The target was RacP, a protein from Streptomyces, and the sequence used here may cover just one of its domains. Its binding site was a largely helical surface, where aromatic and aliphatic side chains lay among polar and positively charged ones.

Target sequence: MPRASRRRGNAARRHADTVRFVLFEAPPAGLEFHRLARASALSPHQVRSGLAALKDEATSKGWPPLICNRADGYQLGTEPAALEAYARQVVSEKLTQFRRFITGTVSPHAAAHPNDKRIRHIVAQLNSIESTLDLIASARPNPPGGGRTASPSGPRAHVWRLLSSCAGAAIPPTPPTPNGR

Starting minibinder, 63 residues: LPEPYRPAAAKISNPVQRRMLQEMYEQAEKNPDDGDAFLPFLLVAFFVADEESAQRVFRARFQ

Modelled complex:
């Protein structure tokens, strides 16, 4: 039914609101998928649809990310330690793919065109980003400056936003009242 | 976006992310000799779309 996908967009946002409120009230321990479905009174399909819409909306609005891990299930990343642990998990998973991209595509092309300054700069920047990601993936949480906002500027800020999106960190807190929580 | 980049854009459903991709493409287009202008576009293709999309974007840029 082709029209169902368009209506699913609106329904997905309603399911996202339901999931968000359940997770907002959940303790920091989070909820496994089946418990989330039961607490929200949604089918597994509806929960997945709501989670996808939630990820997109939270990214666009800058809300705390949706955190998912095997031990705890789903939770909102409102606590800095939980957010940092999740970010490290996401970075670790992506780092293997990123290294493969550098060594399998970018570096061979750079070797074939050694006089191209544009490619050399891209290689240097990608290696710097890889080192930063490796540090994040292997480090204990507690970056100077109190969390995820401490250092984002320029290309690194783009990396943090992208990591949040890739991790499914589209988090819909209850929108904060005017005091901006 | 031009057609070589369409597969990456098709994988991005978030309108903020699509806007970022468009803006980064426009910066890269303005500065064809500046690898730093291209880098954000490449990163969006990799992290928001996938590795295959990033490979396609990179190869289209540096044929």
């Amino acid at each position: 039914m082709p029209r169902a996908s368009r209506r699913r967009g609106n329904a997905a946002r309603r399911h996202a609101d339901t999931v968000r409120f359940v997770l907002f009230e959940a303790p920091p321990a989070g909820l496994e998928f089946h418990r989330l479905a039961r607490a929200s009174a949604l089918s597994p399909h509806q929960v997945r649809s709501g989670l996808a819409a939630l990820k997109d909306e939270a990214t666009s609005k800058g809300w705390p990310p949706l955190i998912c891990n095997r031990a705890d299930g789903y939770q909102l990343g409102t606590e800095p330690a939980a957010l940092e642990a999740y970010a490290r998990q996401v970075v670790s998973e992506k780092l293997t793919q990123f290294r493969r991209f550098i060594t399998g595509t970018v570096s061979p092309h750079a070797a074939a065109h050694p006089n191209d300054k544009r490619i050399r700069h891209i290689v240097a920047q990608l290696n710097s980003i890889e080192s930063t990601l490796d540090l994040i993936a292997s480090a204990r949480p507690n970056p100077p400056g109190g969390g995820r906002t401490a250092s984002p500027s320029g290309p690194r800020a783009h990396v943090w936003r992208l990591l949040s999106s890739c991790a499914g960190a589209a988090i819909p807190p209850t929108p904060p009242t005017p005091n901006g929580r | 976006l031009p057609e070589p980049y369409r597969p990456a854009a098709a994988k991005i459903s978030n309108p903020v992310q699509r806007r970022m991709l468009q803006e980064m493409y426009e910066q890269a287009e303005k500065n064809p000799d500046d690898g730093d202008a291209f880098l954000p576009f490449l990163l969006v293709a990799f992290f928001v779309a996938d590795e295959e999309s990033a490979q396609r974007v990179f190869r289209a840029r540096f044929q």

Each variant was built on the baseline, meaning the best design up to that point. All structures and binding changes were computed, not measured, and reflect how a model judged each interface.

The starting binder met the target mainly through helices 3 and 4. Helix 3 presented a hydrophobic face that included L42, L43, F46 and F47, while helix 4 added the rings of F58 and F62 and a salt bridge from E51 to the target's R100.

D34K with E51D appeared detrimental to predicted binding. The binder's D34 sat in a loop without a consistent target contact, whereas E51 lay against the target's R100 and paired with its charge. Aspartate keeps that charge but is one carbon shorter, so it may have struggled to reach. The variant could not be placed reliably on the target, which left that explanation untested.

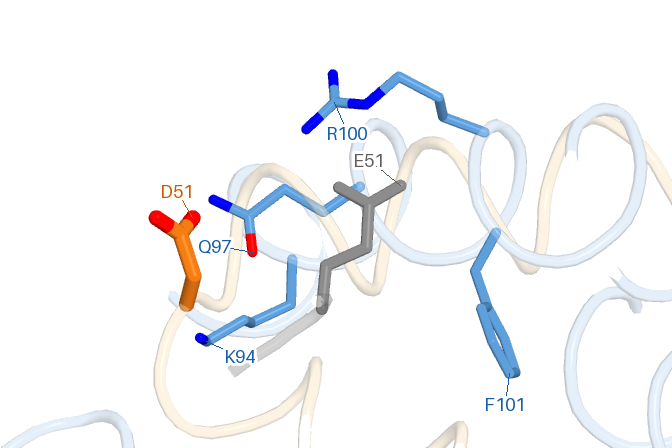
E51D is laid onto the earlier design's pose, with the old side chain in gray, the new one in orange and target residues K94, Q97, R100 and F101 in blue. Each close-up shows one of several predicted models, with close polar atoms joined by dashes; the description keeps to bonds found in a majority of the models.

The effect of F38E and F58L on modelled binding was unfavorable. On helix 3, F38 had no regular partner in the target, but on helix 4, F58 rested against the target's T105, V106 and H109. Leucine lacks the broad, flat face of phenylalanine and might cover that patch less well, while glutamate put a charge where a hydrophobic ring had been. With no trustworthy bound structure, either could have been responsible.

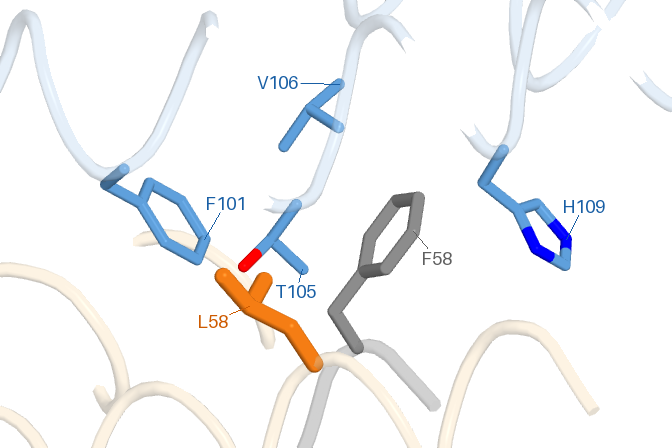
F58L is overlaid on the earlier design's pose beside target residues F101, T105, V106 and H109.

F38Y and E51D, when placed in the baseline, shifted predicted binding unfavorably. Tyrosine added only a hydroxyl to a binder ring that had not been engaging the target, and aspartate again shortened the partner of the target's R100. The binding mode was uncertain here too. Two setbacks sharing E51D cast suspicion on it, although neither tested it alone.

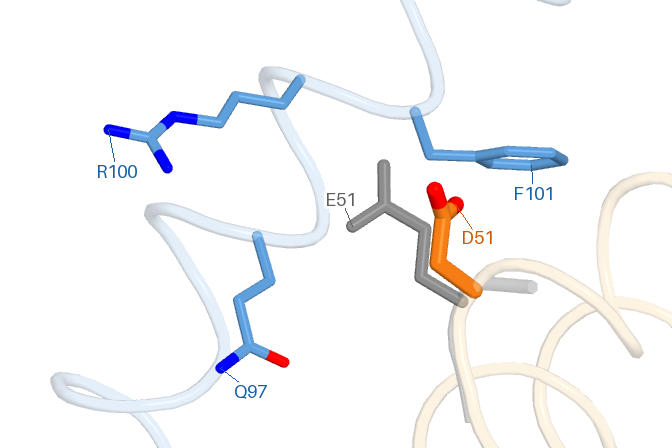
E51D is shown with target residues Q97, R100 and F101.

When M24T was introduced into the baseline, predicted binding improved. The methionine, on helix 2, had only grazed the target's H158, and the smaller, more polar threonine made no lasting contact at all. Elsewhere, the binder's L42 picked up the target's L126, while its F47 lost touch with the target's F98. These contacts did not readily explain the gain, which may have been indirect. M24T was carried forward.

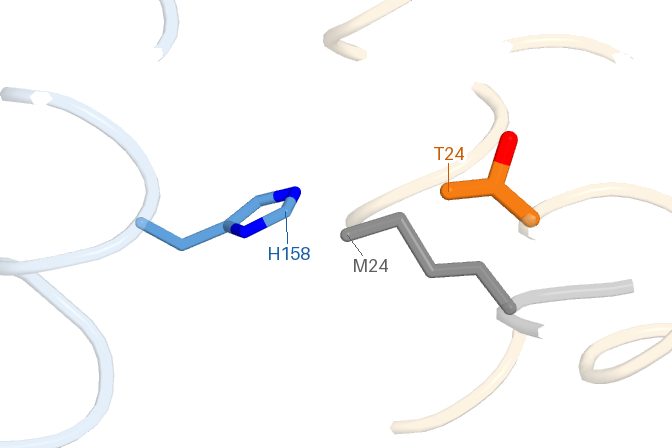
M24T is shown near the target's H158.

The variant with D33S, F47R and F58M was one to drop, as it was predicted to bind far worse. The binder's loop residue D33 had merely brushed the target's R118, but F47 had nestled among the target's K94, L133, L162 and L163. Arginine would bring a positive charge to those leucines and next to a lysine, a plausible source of trouble. Methionine also removed the ring facing the target's T105, V106 and H109, and no dependable complex emerged to help separate the effects.

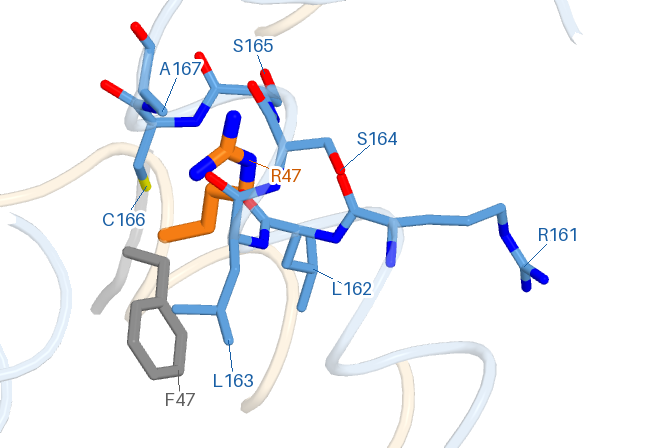
F47R is laid onto the earlier design's pose alongside target residues R161 through A167.

With E51Y and Q55N introduced, the binder's computed affinity fell. Both sat on helix 4. Tyrosine still lay against the target's R100 and F101 but could not form the salt bridge, whereas asparagine preserved glutamine's contacts with the target's F101 and T105, including the hydrogen bond to T105. The lost charge pair was therefore the likelier cause, and new contacts from the binder's M20, D36 and F38 were evidently not enough to compensate.

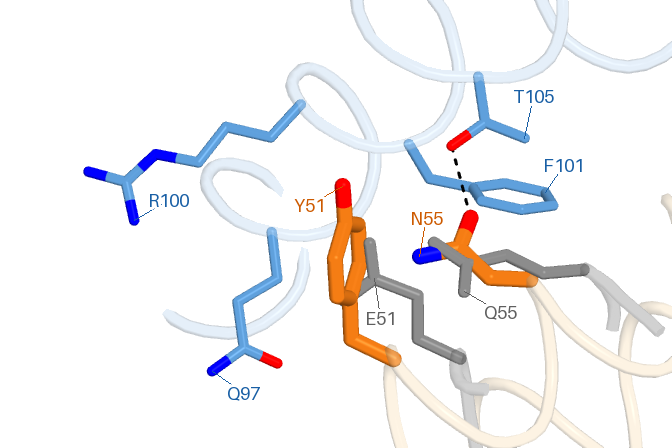
E51Y and Q55N are shown with target residues Q97, R100, F101 and T105.

E51S together with A54F appeared severely detrimental to modelled binding. Serine is short and uncharged, so it could not reproduce the salt bridge to the target's R100. The binder's A54, on helix 4, had sat directly against the target's F101, where there may have been no room to replace a methyl group with a much larger side chain. Both ideas remained inferences, since the variant found no convincing position on the target.

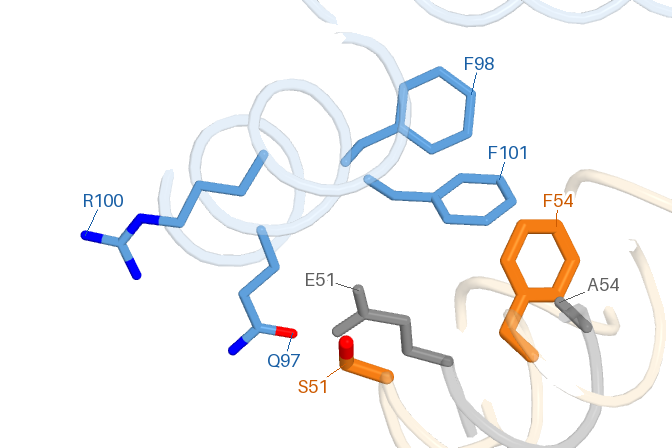
E51S and A54F are drawn beside target residues Q97, F98, R100 and F101.

The predicted effect of V44N and R61Y on binding was favorable. On helix 3, asparagine kept valine's contact with the target's L162 and added a hydrogen bond to its H158. On helix 4, R61 had held a positive charge close to the target's R118, and tyrosine instead lay against that arginine. Trading repulsion for an aromatic surface made chemical sense, but the two mutations could not be credited separately. Both joined the baseline.

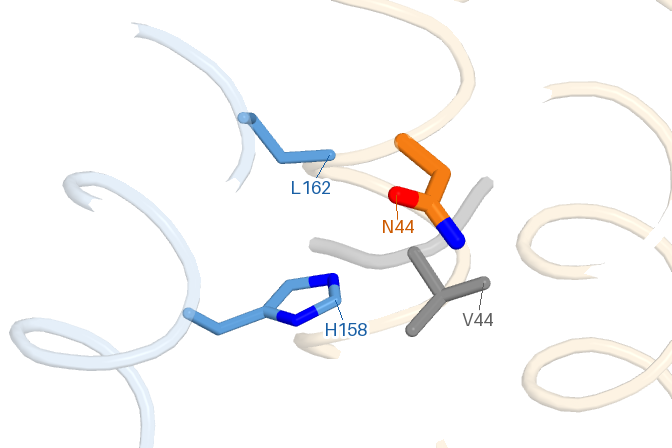
V44N is shown with target residues H158 and L162.

G35L, when placed in the baseline, left predicted binding about where it was. The glycine on helix 3 had scarcely reached the target's H121 and I122, and leucine made fuller contact with both, as well as with R118. However, the binder's neighboring D36 lost the target's H121, and other contacts along the helix were reshuffled. The gains and losses may have cancelled out, and glycine stayed.

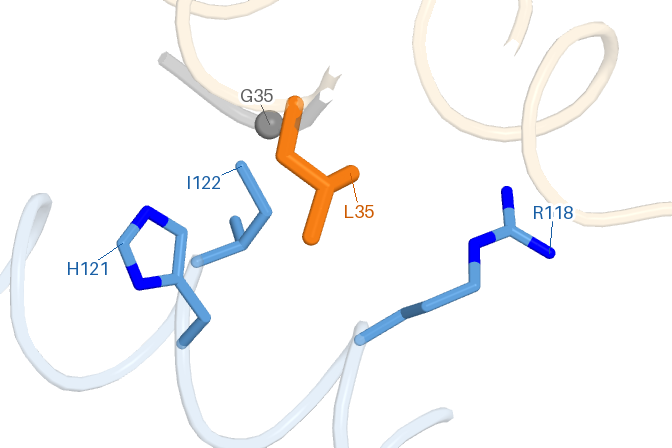
G35L is shown against target residues R118, H121 and I122.

When L43V, E51D and A54T were introduced, expected binding was greatly weakened. The binder's L43, in the middle of helix 3, had reached the target's I129, H158 and V159, which would be harder for the shorter valine. Threonine added a polar branch facing the target's F101, and aspartate once more shortened the acid facing its R100. Any of these might have hurt, and the modelled complex was too uncertain to say which.

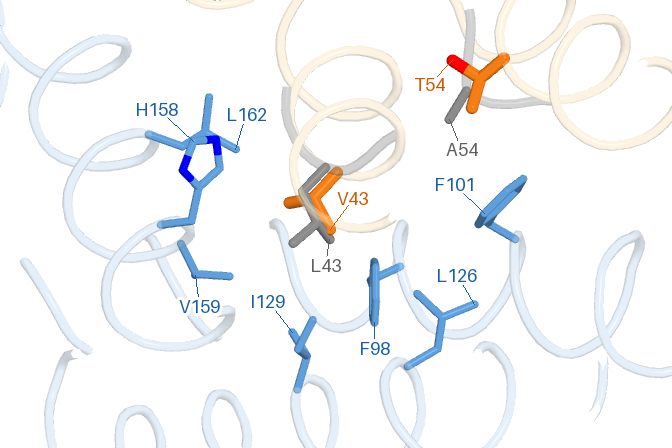
L43V and A54T are drawn among target residues including F101, I129, H158 and V159.

The N14D and F46D variant brought no clear gain or loss in predicted binding. In a binder loop, N14 gave up its hydrogen bond to the target's D56, leaving an aspartate that only skimmed D56, T59 and S60. On helix 3, F46 had covered the target's Q97, F98 and F101, while its replacement touched F98 and made a backbone hydrogen bond with Q97. New packing by the binder's V16, L39 and L43 may have offset the missing ring. Neither mutation was kept.

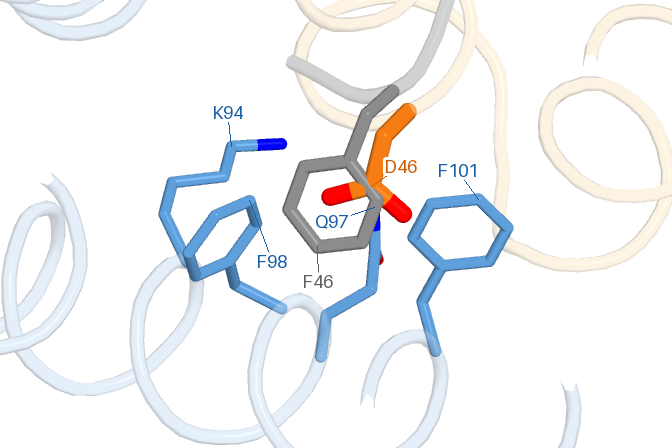
F46D is shown with target residues K94, Q97, F98 and F101.

With L42F and F47W introduced, modelled affinity fell sharply. Both enlarged side chains on helix 3. Phenylalanine retained the target's F101 and added L126, while tryptophan kept much of the old pocket, reaching the target's V91 but losing F98 and V159. Farther away, the binder's Q17 lost its hydrogen bond to the target's S165, and E51 and Y61 lost packing against their partner arginines. The extra bulk may have disturbed the fit across the interface.

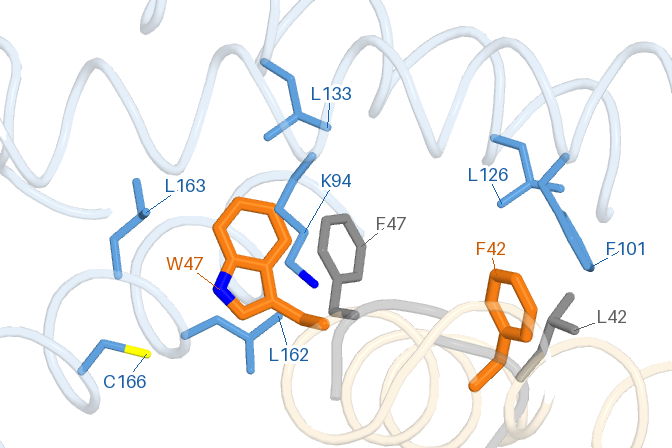
F47W and L42F are shown among target residues including K94, F101, L126, L133, L162 and L163.

N14K, P15Y and R59H appeared harmful to predicted binding. Lysine lost the binder loop's hydrogen bond to the target's D56 and only brushed T59. Position 15, on helix 2, had no stable target contact with either side chain, and position 59, on helix 4, stayed at the fringe of the target's T105. These local changes explained little, though the binder's Q17 and P40 also lost hydrogen bonds. Removing proline near the start of a helix may have altered the backbone.

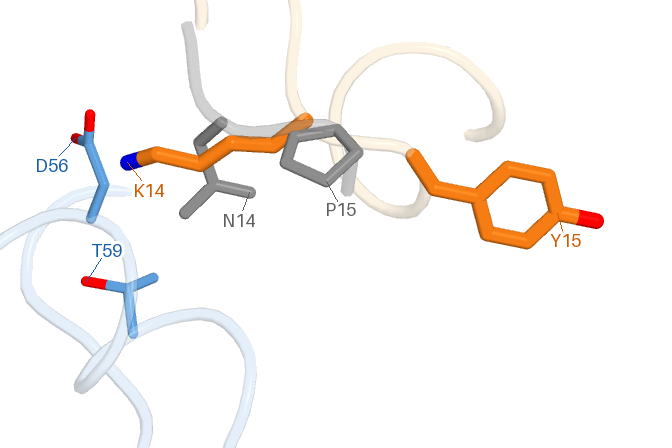
N14K and P15Y are drawn with target residues D56 and T59.

The effect of L43V, F47Y and F58V on computed binding was strongly detrimental. The valines shortened binder side chains that had reached the target's I129 and V159 from position 43, and its V106, H109 and I119 from position 58. Tyrosine added a hydroxyl at a leucine-rich pocket, where burying it could be costly. No reliable bound arrangement was found, consistent with disrupting several hydrophobic contacts at once.

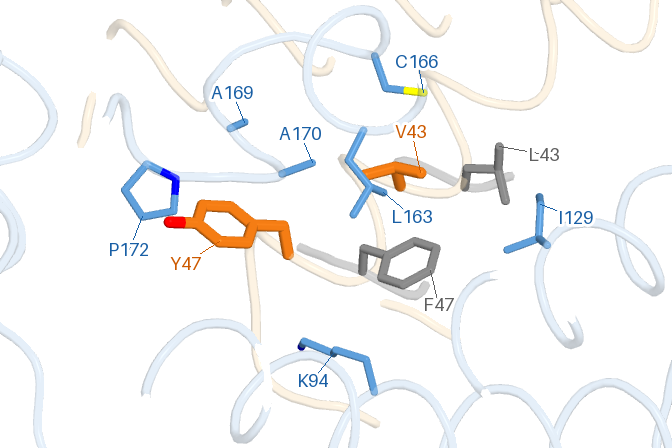
F47Y and L43V are shown with target residues including K94, I129, L163 and C166.

L43V and F58Y, when placed in the baseline, shifted predicted binding for the worse. Valine let go of the target's I129, H158 and V159 and touched L162 instead. Tyrosine kept the target's T105, V106 and H109, exchanged I119 for F101, and formed a hydrogen bond to H109. Valine's lost reach offered the simpler explanation and fitted the earlier variants containing L43V, although the tyrosine could also have contributed.

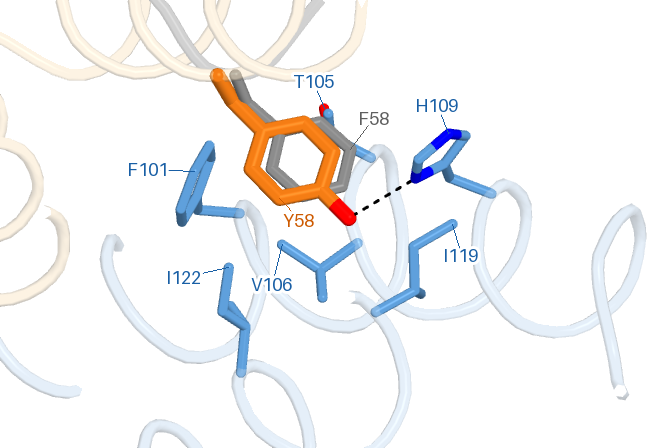
F58Y is shown with target residues F101, T105, V106, H109, I119 and I122.

When G35V and V48L were introduced into the baseline, modelled binding improved. Valine at one end of helix 3 settled against the target's R118, H121 and I122, and leucine at the other turned a glancing contact with the target's L162 into a firm one. Leucine at position 35 had reached the same residues without benefit, so contact alone was not enough. Either the more compact valine fitted better or V48L helped, and both were carried forward.

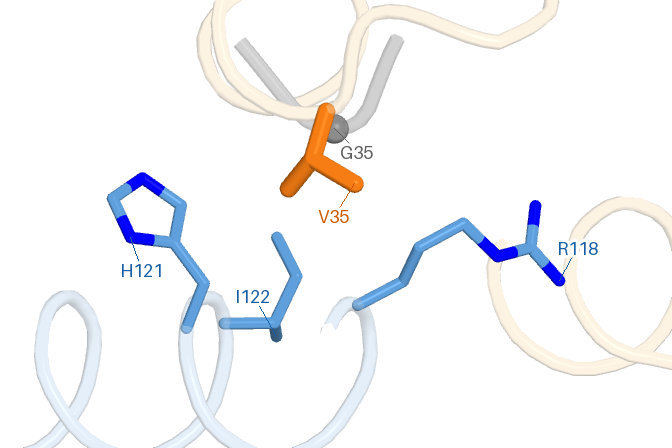
G35V is shown against target residues R118, H121 and I122.

The N44A, L48V and Q55Y variant was a keeper, predicted to bind the target better. Alanine gave up the hydrogen bond to the target's H158, the restored valine drew back from its L162, and tyrosine lay against its T105 without glutamine's hydrogen bond or contact with F101. Those local losses did not explain the improvement. A small change in seating might have, since the binder's M20 now met the target's R161 and L162, and its P40 regained a backbone hydrogen bond with the target's H158.

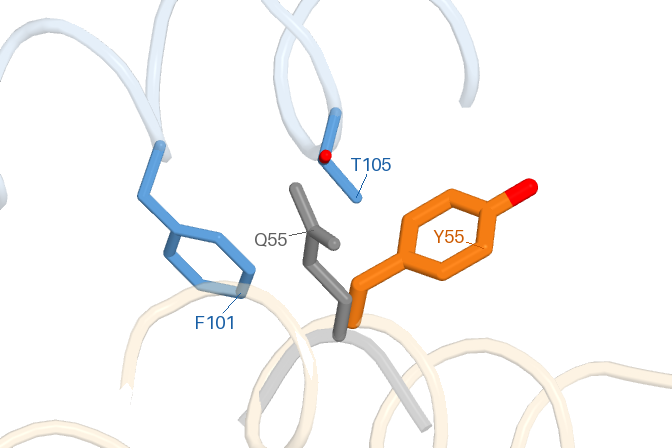
Q55Y is shown with target residues F101 and T105.

That variant was the best of the series and was predicted to bind far better than the start, from which it differed by M24T, G35V, V44A, Q55Y and R61Y.

Final sequence: LPEPYRPAAAKISNPVQRRMLQETYEQAEKNPDDVDAFLPFLLAAFFVADEESAYRVFRAYFQ

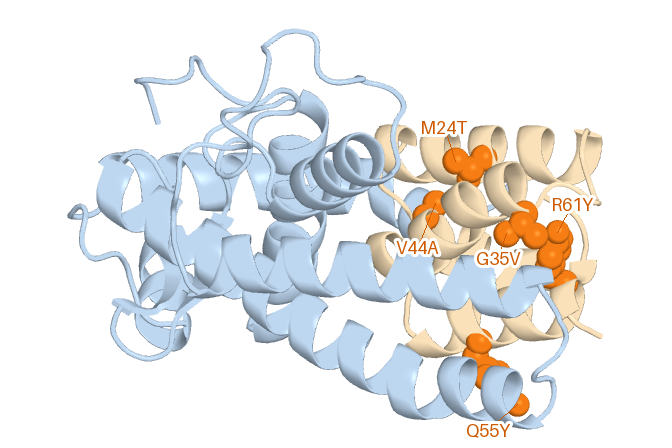
The whole final complex is shown with the target in pale blue, the binder in pale orange and the side chains that differ from the start as orange spheres.

The predictions favored a closely fitted hydrophobic face on binder helices 3 and 4. That meant leucine at 43 to reach the target's I129 and V159, phenylalanine at 47 among its L133, L162 and L163, and phenylalanine at 58 against its V106 and H109. Around the target's F101, the preferred designs kept leucine at binder position 42, a small alanine at 54, and glutamate at 51 to pair with the target's R100. The binder's Q17, L39, P40 and F62 also carried contacts, but were never varied.

Near the target's R118, the predictions favored uncharged packing groups, namely valine at binder position 35 and tyrosine at 61, though each arrived with another mutation. Threonine at 24 was the only improvement isolated on its own. Position 46 tolerated aspartate alongside N14D, and the side-chain hydrogen bonds at 44 and 55 were dispensable.

The changes to avoid, inferred from combined mutations, were shortening L43, removing the ring of F58, adding charge, a hydroxyl or bulk at F47, crowding position 54, and shortening or neutralizing E51. On charge, the predictions favored a binder that offered a full-length acid to the target's R100 and kept positive side chains away from its R118.